The acyl carrier protein of Pleionea mediterranea posed a problem of mixed chemistry. The target site placed oily side chains beside acidic ones, so a binder had to cover the former without stranding the latter away from water. Every structure and outcome described here was computed, and none was tested at the bench.

Target sequence: MWNMTARDNWKVQSTAVTDRIAPNLVEDLLMSSINISQTVRQQLIETLSLDLTVDELTHDTPLLGNFPEFDSMAIVSVITGLEETFGFTAEDDDLTAEIFETVGSLVEFVAEKTQS

Starting binder, an 85-residue helical miniprotein: SDEIDKLIEEAIELFKKMGFQRHFEEVVRKFKSRKDKVKILKLFEIHLEFLVKEYEEEGDDPEMLKELKEVYEKIKKFLKKIKAQ

Backbone model:
């Protein structure tokens, strides 16, 4: 005898599992990504002494070749400052030119080093 | 002096000639370990690669382009050598 009780029980279990797992985890990951971006952009503004707000420094904003302030000393200072702020160590094998193409690429690098 | 220290000094002298930093030695002096110095050279390599491409595209300073390429290639070869060990 197949009965409707077995199907209803499946739906209740599926709903309960979904409620415990999905909504809070996804929201926490999104808020962590937003916080990393804001902190990286604030650190760029402070390290380079830019006359900009966090909102004006968008992820598409180029770094290398865009800001005269972004010179050899700035690159070293930005990396070491981020290591200290986020508590990671950038190994020389991790460092590539693509990291410094845009604000977004730098944010992605920091996210990878802190969330892996 | 160690080869890594000579490369750092050579890059700093080039950057000074370009007008980037006057106090770069004070910042770099904080990094005393070999690991830190290798990281500095890697960051210099990244910046030098960009500068070489920029000077090649502009084409208005062939003497600086030559100097940039020479320092870039020395650092690149050194970093490749120590990675193979």
């Amino acid at each position: 005898m197949w009965n409707m009780t077995a199907r209803d029980n499946w739906k209740v279990q599926s709903t309960a599992v979904t409620d415990r797992i999905a909504p809070n985890l996804v929201e926490d990951l999104l808020m962590s990504s937003i916080n990393i971006s804001q902190t990286v952009r604030q650190q760029l503004i402070e390290t380079l002494s830019l006359d900009l707000t966090v909102d004006e420094l968008t992820h598409d904003t180029p770094l290398l070749g865009n800001f005269p302030e972004f010179d050899s000393m700035a690159i070293v200072s930005v990396i070491t400052g981020l290591e200290e702020t986020f508590g990671f160590t950038a190994e020389d094998d991790d460092l590539t030119a693509e990291i410094f193409e845009t604000v977004g690429s730098l944010v992605e690098f920091v996210a990878e080093k802190t969330q892996s | 002096s160690d080869e890594i220290d000579k490369l750092i000094e050579e890059a700093i002298e080039l950057f000074k000639k370009m007008g980037f930093q006057r106090h770069f030695e004070e910042v770099v002096r904080k990094f005393k370990s070999r690991k830190d110095k290798v990281k500095i050279l890697k960051l210099f390599e990244i910046h030098l690669e960009f500068l070489v491409k920029e000077y090649e595209e502009e084409g208005d300073d062939p003497e600086m382009l030559k100097e940039l390429k020479e320092v870039y290639e020395k650092i690149k070869k050194f970093l490749k050598k120590i990675k193979a060990q």

The binder's third helix supplied most of the initial contacts. A script chose the edits, and each mutant was built from and compared with the baseline, the best design up to that point.

The first mutant changed S to T at position 33, H to W at 47 and F to A at 50, and it underperformed in silico. Tryptophan traded a hydrogen bond to target S72 for one to the backbone of target F70. Alanine still reached target L64 but lost G65, so a thinner cover over that loop may have contributed.

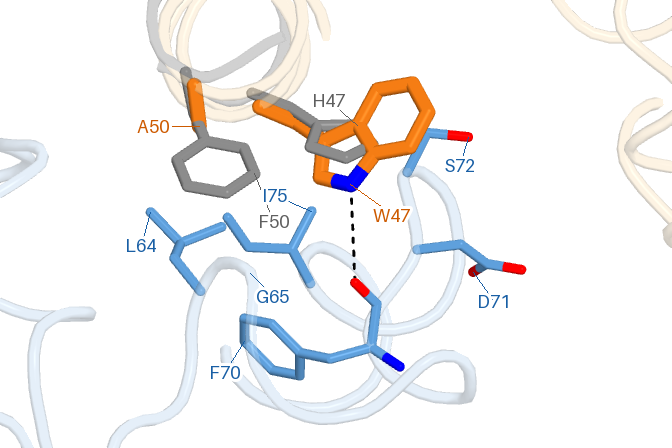
H to W at 47 and F to A at 50 near target L64, G65, F70 and S72, with old side chains gray, new ones orange and target residues blue. The close-ups each come from a single predicted structure, whose polar contacts are dashed; the text goes by what most predictions agree on, which may be fewer bonds.

With Q to V at position 21, K to N at 42 and F to I at 50, predicted affinity was far lower. No reliable complex emerged, leaving no new contacts to inspect. Binder K42 had lain against target D92 and L95, and the short, polar asparagine may have been a poor substitute for its long hydrocarbon stem.

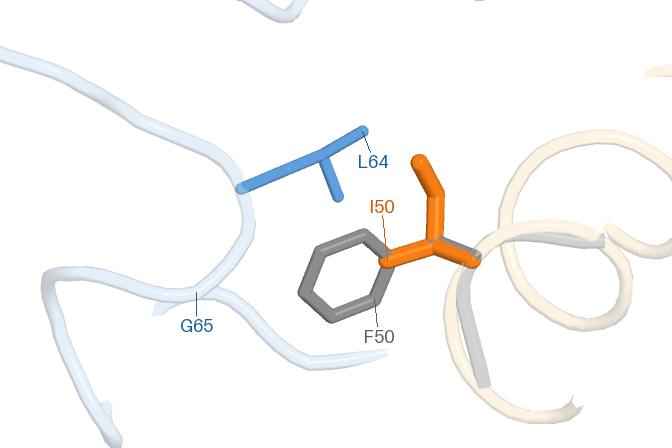
F to I at 50, overlaid on the earlier pose, beside target L64 and G65.

Changing F to Y at position 15, V to A at 38 and K to L at 42 left the prediction about level. Tyrosine added a hydrogen bond to target S72, while alanine lost touch with target D92. Leucine kept both of lysine's partners, suggesting that packing mattered more than charge at 42. The baseline stayed.

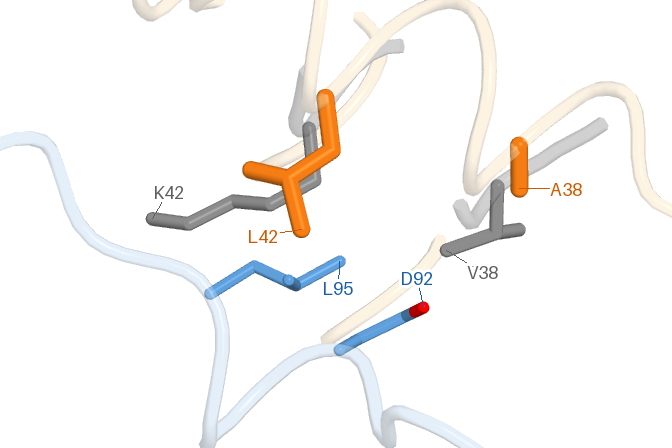
K to L at 42 and V to A at 38 beside target D92 and L95.

A mutant with R to Q at position 22, F to P at 24 and H to W at 47 came out ahead in the prediction and became the baseline. Proline, early in the second helix, kept the contact with target M73, and glutamine grazed target D71 and M73. Tryptophan laid its broad ring against target D71 and S72. It had also appeared in a losing mutant, so its own contribution remained uncertain.

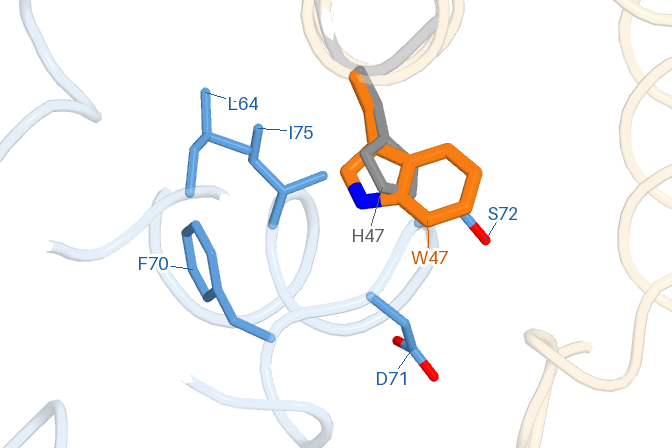
H to W at 47 among target L64, F70, D71, S72 and I75.

The edits F to A at position 15, F to Y at 20, Q to E at 22 and L to W at 43 were far inferior by the score. The binder could not be placed with confidence. Its L43 had nestled among target I75, V76, I79, L95 and F100, a hydrophobic pocket that tryptophan probably overfilled.

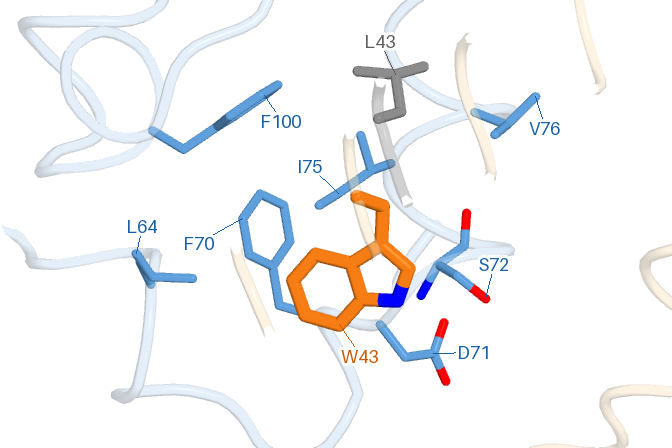
L to W at 43 near target I75, V76 and F100.

Next came F to L at position 15, F to L at 31 and K to T at 42, which were predicted to bind much worse. The binding mode became uncertain. All three edits shortened side chains that had touched the target, at S72, at V76 and T80, and at D92 and L95 respectively, so the losses may have accumulated.

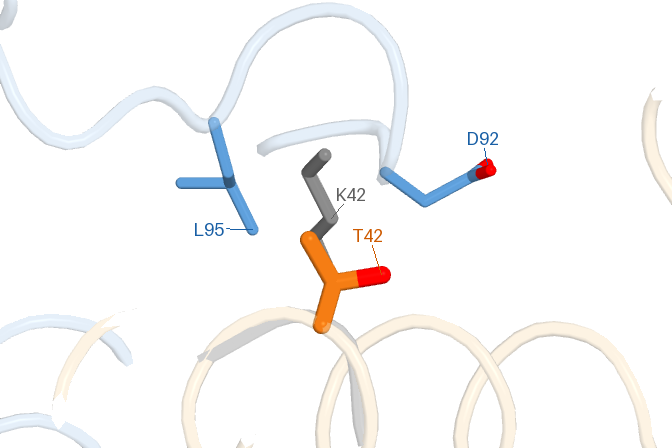
K to T at 42 beside target D92 and L95.

Combining K to N at position 35, K to Y at 42 and I to W at 46 put the mutant far behind in the prediction. No dependable pose remained. Binder K35 had formed a salt bridge with target E91, and binder I46 had fitted against target L95, T96, A97 and F100. Two large rings a helical turn apart could have crowded that surface.

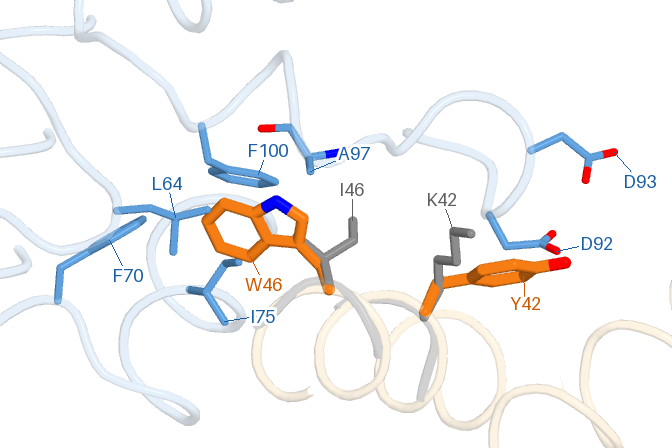
I to W at 46 and K to Y at 42, overlaid on the earlier pose, near target D92, A97 and F100.

The mutant with F to P at position 20, H to D at 23, S to T at 33 and I to M at 40 outperformed the baseline by a wide margin in silico, and replaced it. The edited residues made faint contact at most. Their neighbours gained, however: binder F15 reached target M73, Q21 met target E69, and Q22 hydrogen-bonded to target S77. Proline restricts the backbone and may have helped shape this loop, though no edit was tested alone.

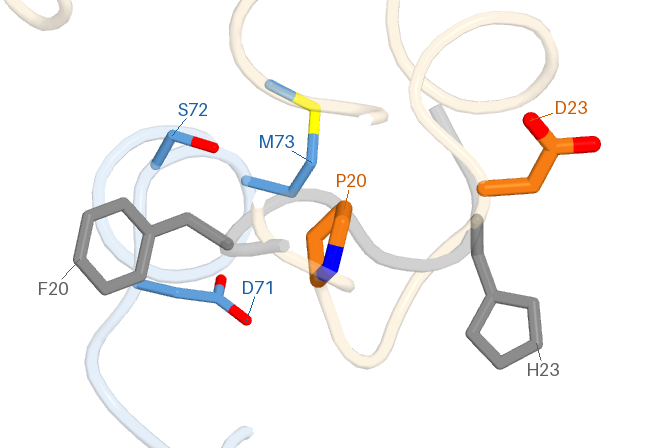
F to P at 20 and H to D at 23 near target D71, S72 and M73.

Predicted affinity fell sharply with F to L at position 15, V to L at 27, K to R at 35 and K to H at 83. Binder L15 missed target M73, and H83 offered hydrogen bonds in place of a salt bridge to target D93. Binder L27 and R35 kept their partners, but the unedited I46 and W47 both lost target I75, suggesting a shift of the third helix.

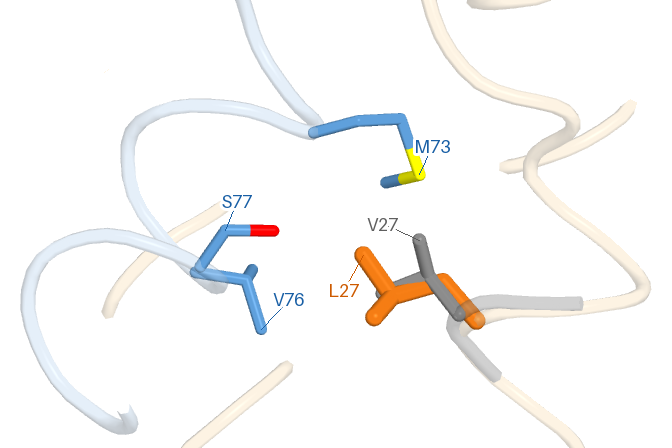
V to L at 27 beside target M73, V76 and S77.

Replacing F with Y at position 15, F with Y at 44 and F with M at 50 gave a mutant that was far inferior by the score. Binder Y15 hydrogen-bonded to target D71 but left S72, while Y44 moved from target V76 to S72. Methionine kept the old contacts. Hydrogen bonds from binder Q21 and W47 to the target's F70–D71 stretch vanished, perhaps outweighing the new one.

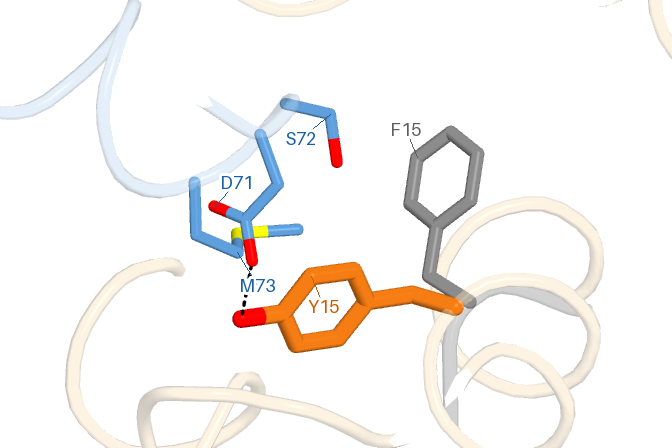
F to Y at 15 beside target D71, S72 and M73.

The edits V to D at position 27, L to T at 43 and F to S at 50 were predicted to bind far worse. No convincing complex formed. Each put a polar group where hydrocarbon had met the target, and aspartate would likely have paid heavily to shed its water beside target M73 and V76.

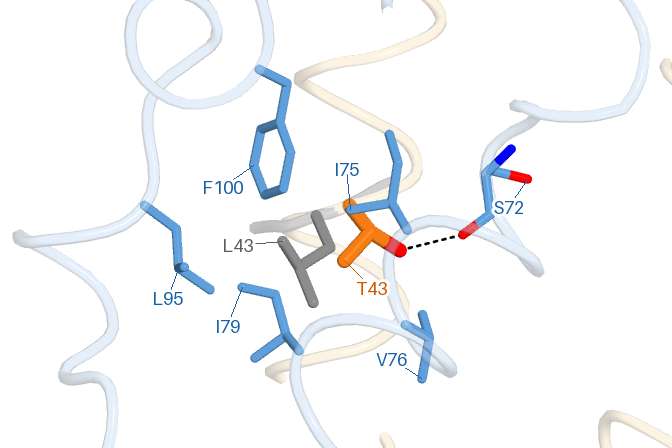
L to T at 43 among target I75, V76, I79, L95 and F100.

A mutant carrying P to V at position 24, K to W at 42, I to M at 46 and K to H at 83 underperformed badly in silico. Its placement was unresolved. Methionine preserved the oily character at 46, so a change of shape there, or the bulk of tryptophan beside target L95, may have been responsible.

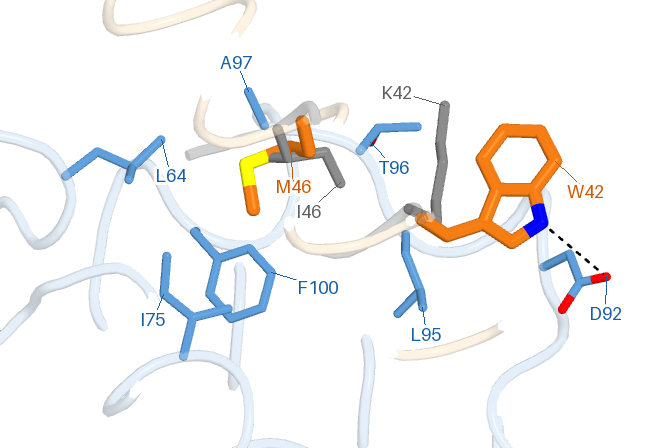
I to M at 46 and K to W at 42 near target D92, L95, A97 and F100.

With V to A at position 27, L to F at 43, F to L at 44 and F to M at 50, the design came out far behind in the prediction. It had no trustworthy pose, although every replacement was hydrophobic. Fit apparently mattered too: two edits shrank the cover over target M73 and V76, while another put a rigid ring in leucine's pocket.

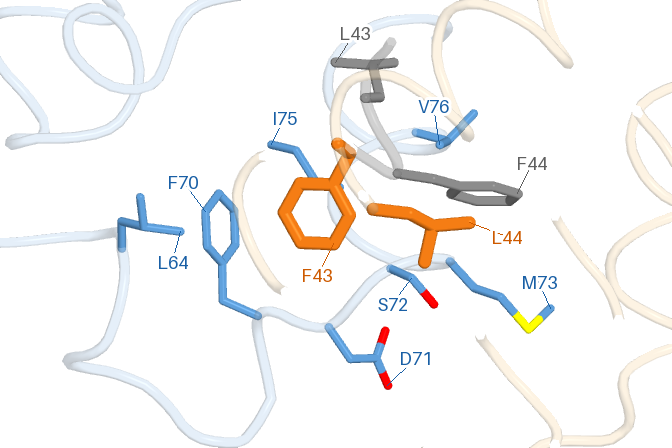
L to F at 43 and F to L at 44 near target M73, I75 and V76.

Predicted affinity was much lower for Q to N at position 21, F to R at 31 and L to Y at 43. Asparagine and arginine added hydrogen bonds to target E69 and T80. Yet arginine lost target V76, tyrosine lost target F100, and binder V38, K39 and I46 each gave up packing. The ring at 43 may have wedged the helix out of place.

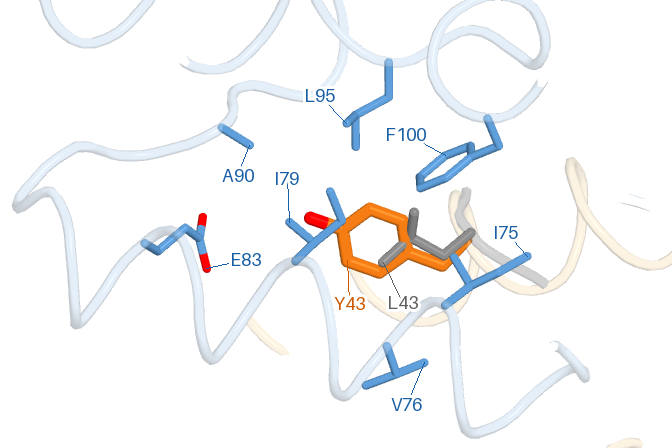
L to Y at 43 among target I75, V76, I79, L95 and F100.

The combination of K to Y at position 35, I to F at 46 and W to N at 47 was markedly inferior by the score. The model found no secure arrangement. These edits removed the charge facing target E91, enlarged a closely packed residue and withdrew the ring covering target D71, S72 and I75. Any of them could have mattered.

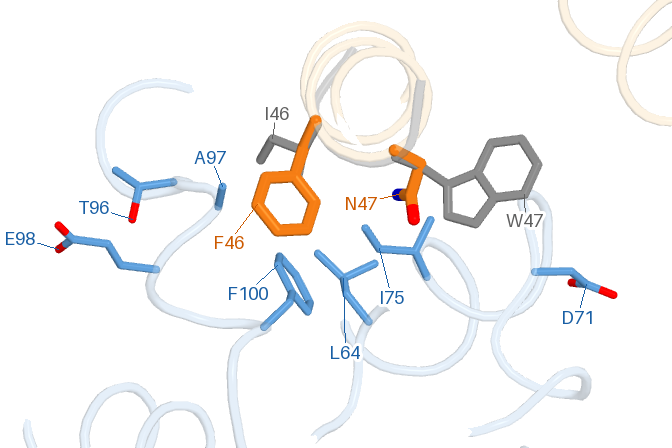
W to N at 47 and I to F at 46, overlaid on the earlier pose, near target D71, I75 and F100.

Changing Q to F at position 22, F to H at 50 and K to R at 83 was predicted to worsen binding. Phenylalanine exchanged the hydrogen bond to target S77 for packing on target T47, M73, A74 and S77. Histidine bonded to the backbone of target G65, and arginine paired with target D92 as well as D93. These richer contacts did not explain the decline.

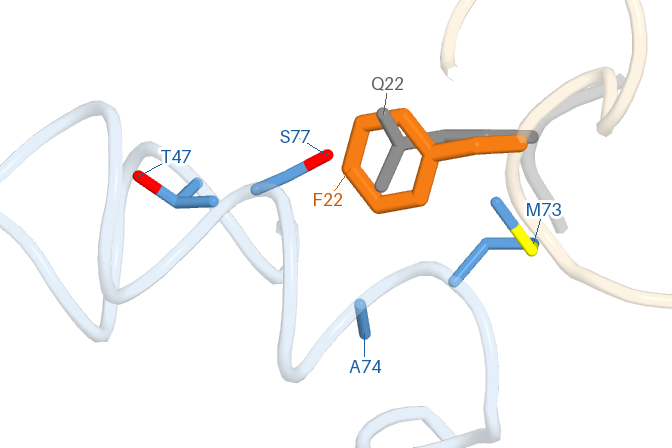
Q to F at 22 beside target T47, M73, A74 and S77.

The mutant with F to Y at position 15, P to D at 24, K to L at 39 and K to Q at 42 fell far behind in the prediction. Its docking was unreliable. Binder K39 had made a salt bridge to target E83 and a hydrogen bond to the backbone of target A90, neither possible for leucine's side chain. The added negative charge may also have clashed with the acidic target.

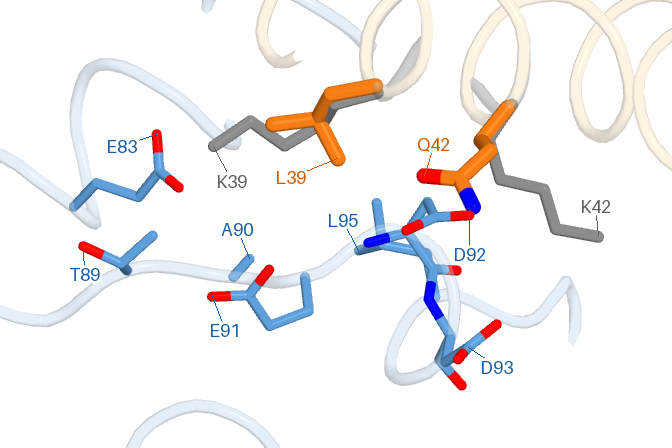
K to L at 39 and K to Q at 42, overlaid on the earlier pose, near target E83, A90, D92 and L95.

The edits G to K at position 19, F to Q at 31 and F to W at 44 proved superior by the score and were carried forward. Tryptophan kept target M73 and V76 and added a hydrogen bond to the backbone of target S72, which phenylalanine could not donate. Lysine made no lasting contact and glutamine only brushed the target. The indole was thus a plausible, though unisolated, source of the gain.

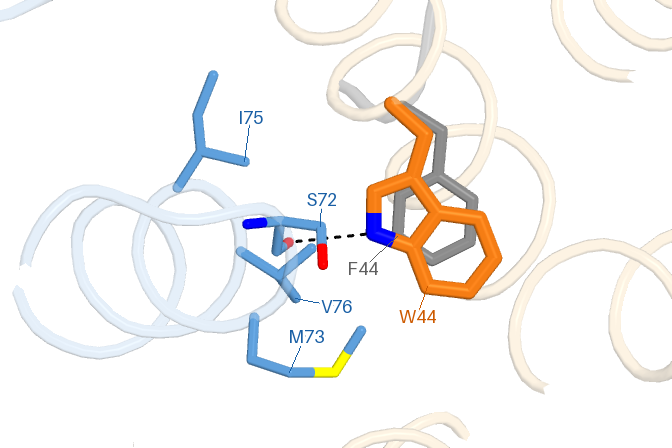
F to W at 44 among target S72, M73, I75 and V76.

With Q to M at position 21, K to R at 35 and K to V at 42, predicted affinity was essentially unchanged, and the baseline stood. Methionine preserved the backbone hydrogen bond to target D71 and touched target E69. Arginine kept the salt bridge to target E91, while valine retained target L95 but lost D92.

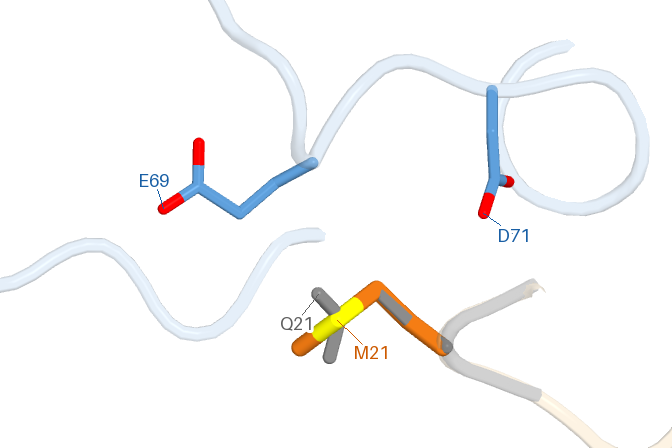
Q to M at 21 beside target E69 and D71.

The best design overall was therefore the baseline that acquired K19, Q31 and W44, having inherited P20, Q22, D23, P24, T33, M40 and W47. It had a confidently modelled interface and was predicted to bind far better than the start.

Final binder: SDEIDKLIEEAIELFKKMKPQQDPEEVVRKQKTRKDKVKMLKLWEIWLEFLVKEYEEEGDDPEMLKELKEVYEKIKKFLKKIKAQ

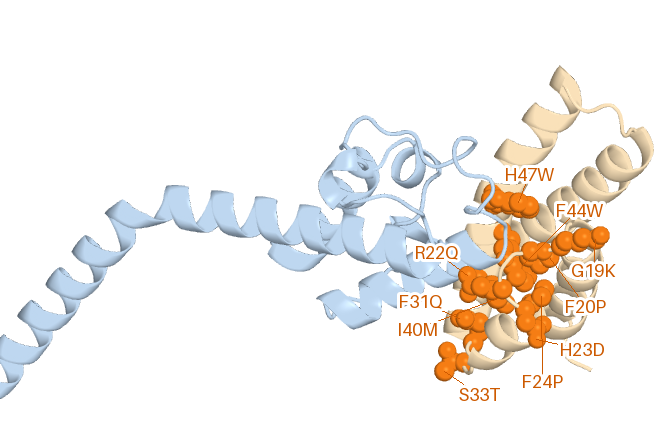
The whole final complex, with the target pale blue, the binder pale orange and side chains that differ from the start as orange spheres.

For this target, the predictions favored a closely fitted hydrophobic centre. Binder L43 occupied the pocket of target I75, V76, I79, L95 and F100, with binder I46 alongside and F50 over target L64 and G65. Every mutant that altered one of these three did worse, though always with other edits present. Tryptophans at 44 and 47 combined packing with hydrogen bonds to the target backbone at S72 and F70. Binder F15, P20, P24 and V27 covered target M73, while Q21 and Q22 bonded to target D71 and S77.

At the acidic rim, the predictions favored lysine at 39 for target E83 and a positive side chain at 35 for target E91. Position 42 tolerated lysine, leucine or valine against target L95. They argued against rings at 42, 43 or 46, small polar residues in the hydrophobic centre, and extra hydrogen bonds bought at the expense of existing packing.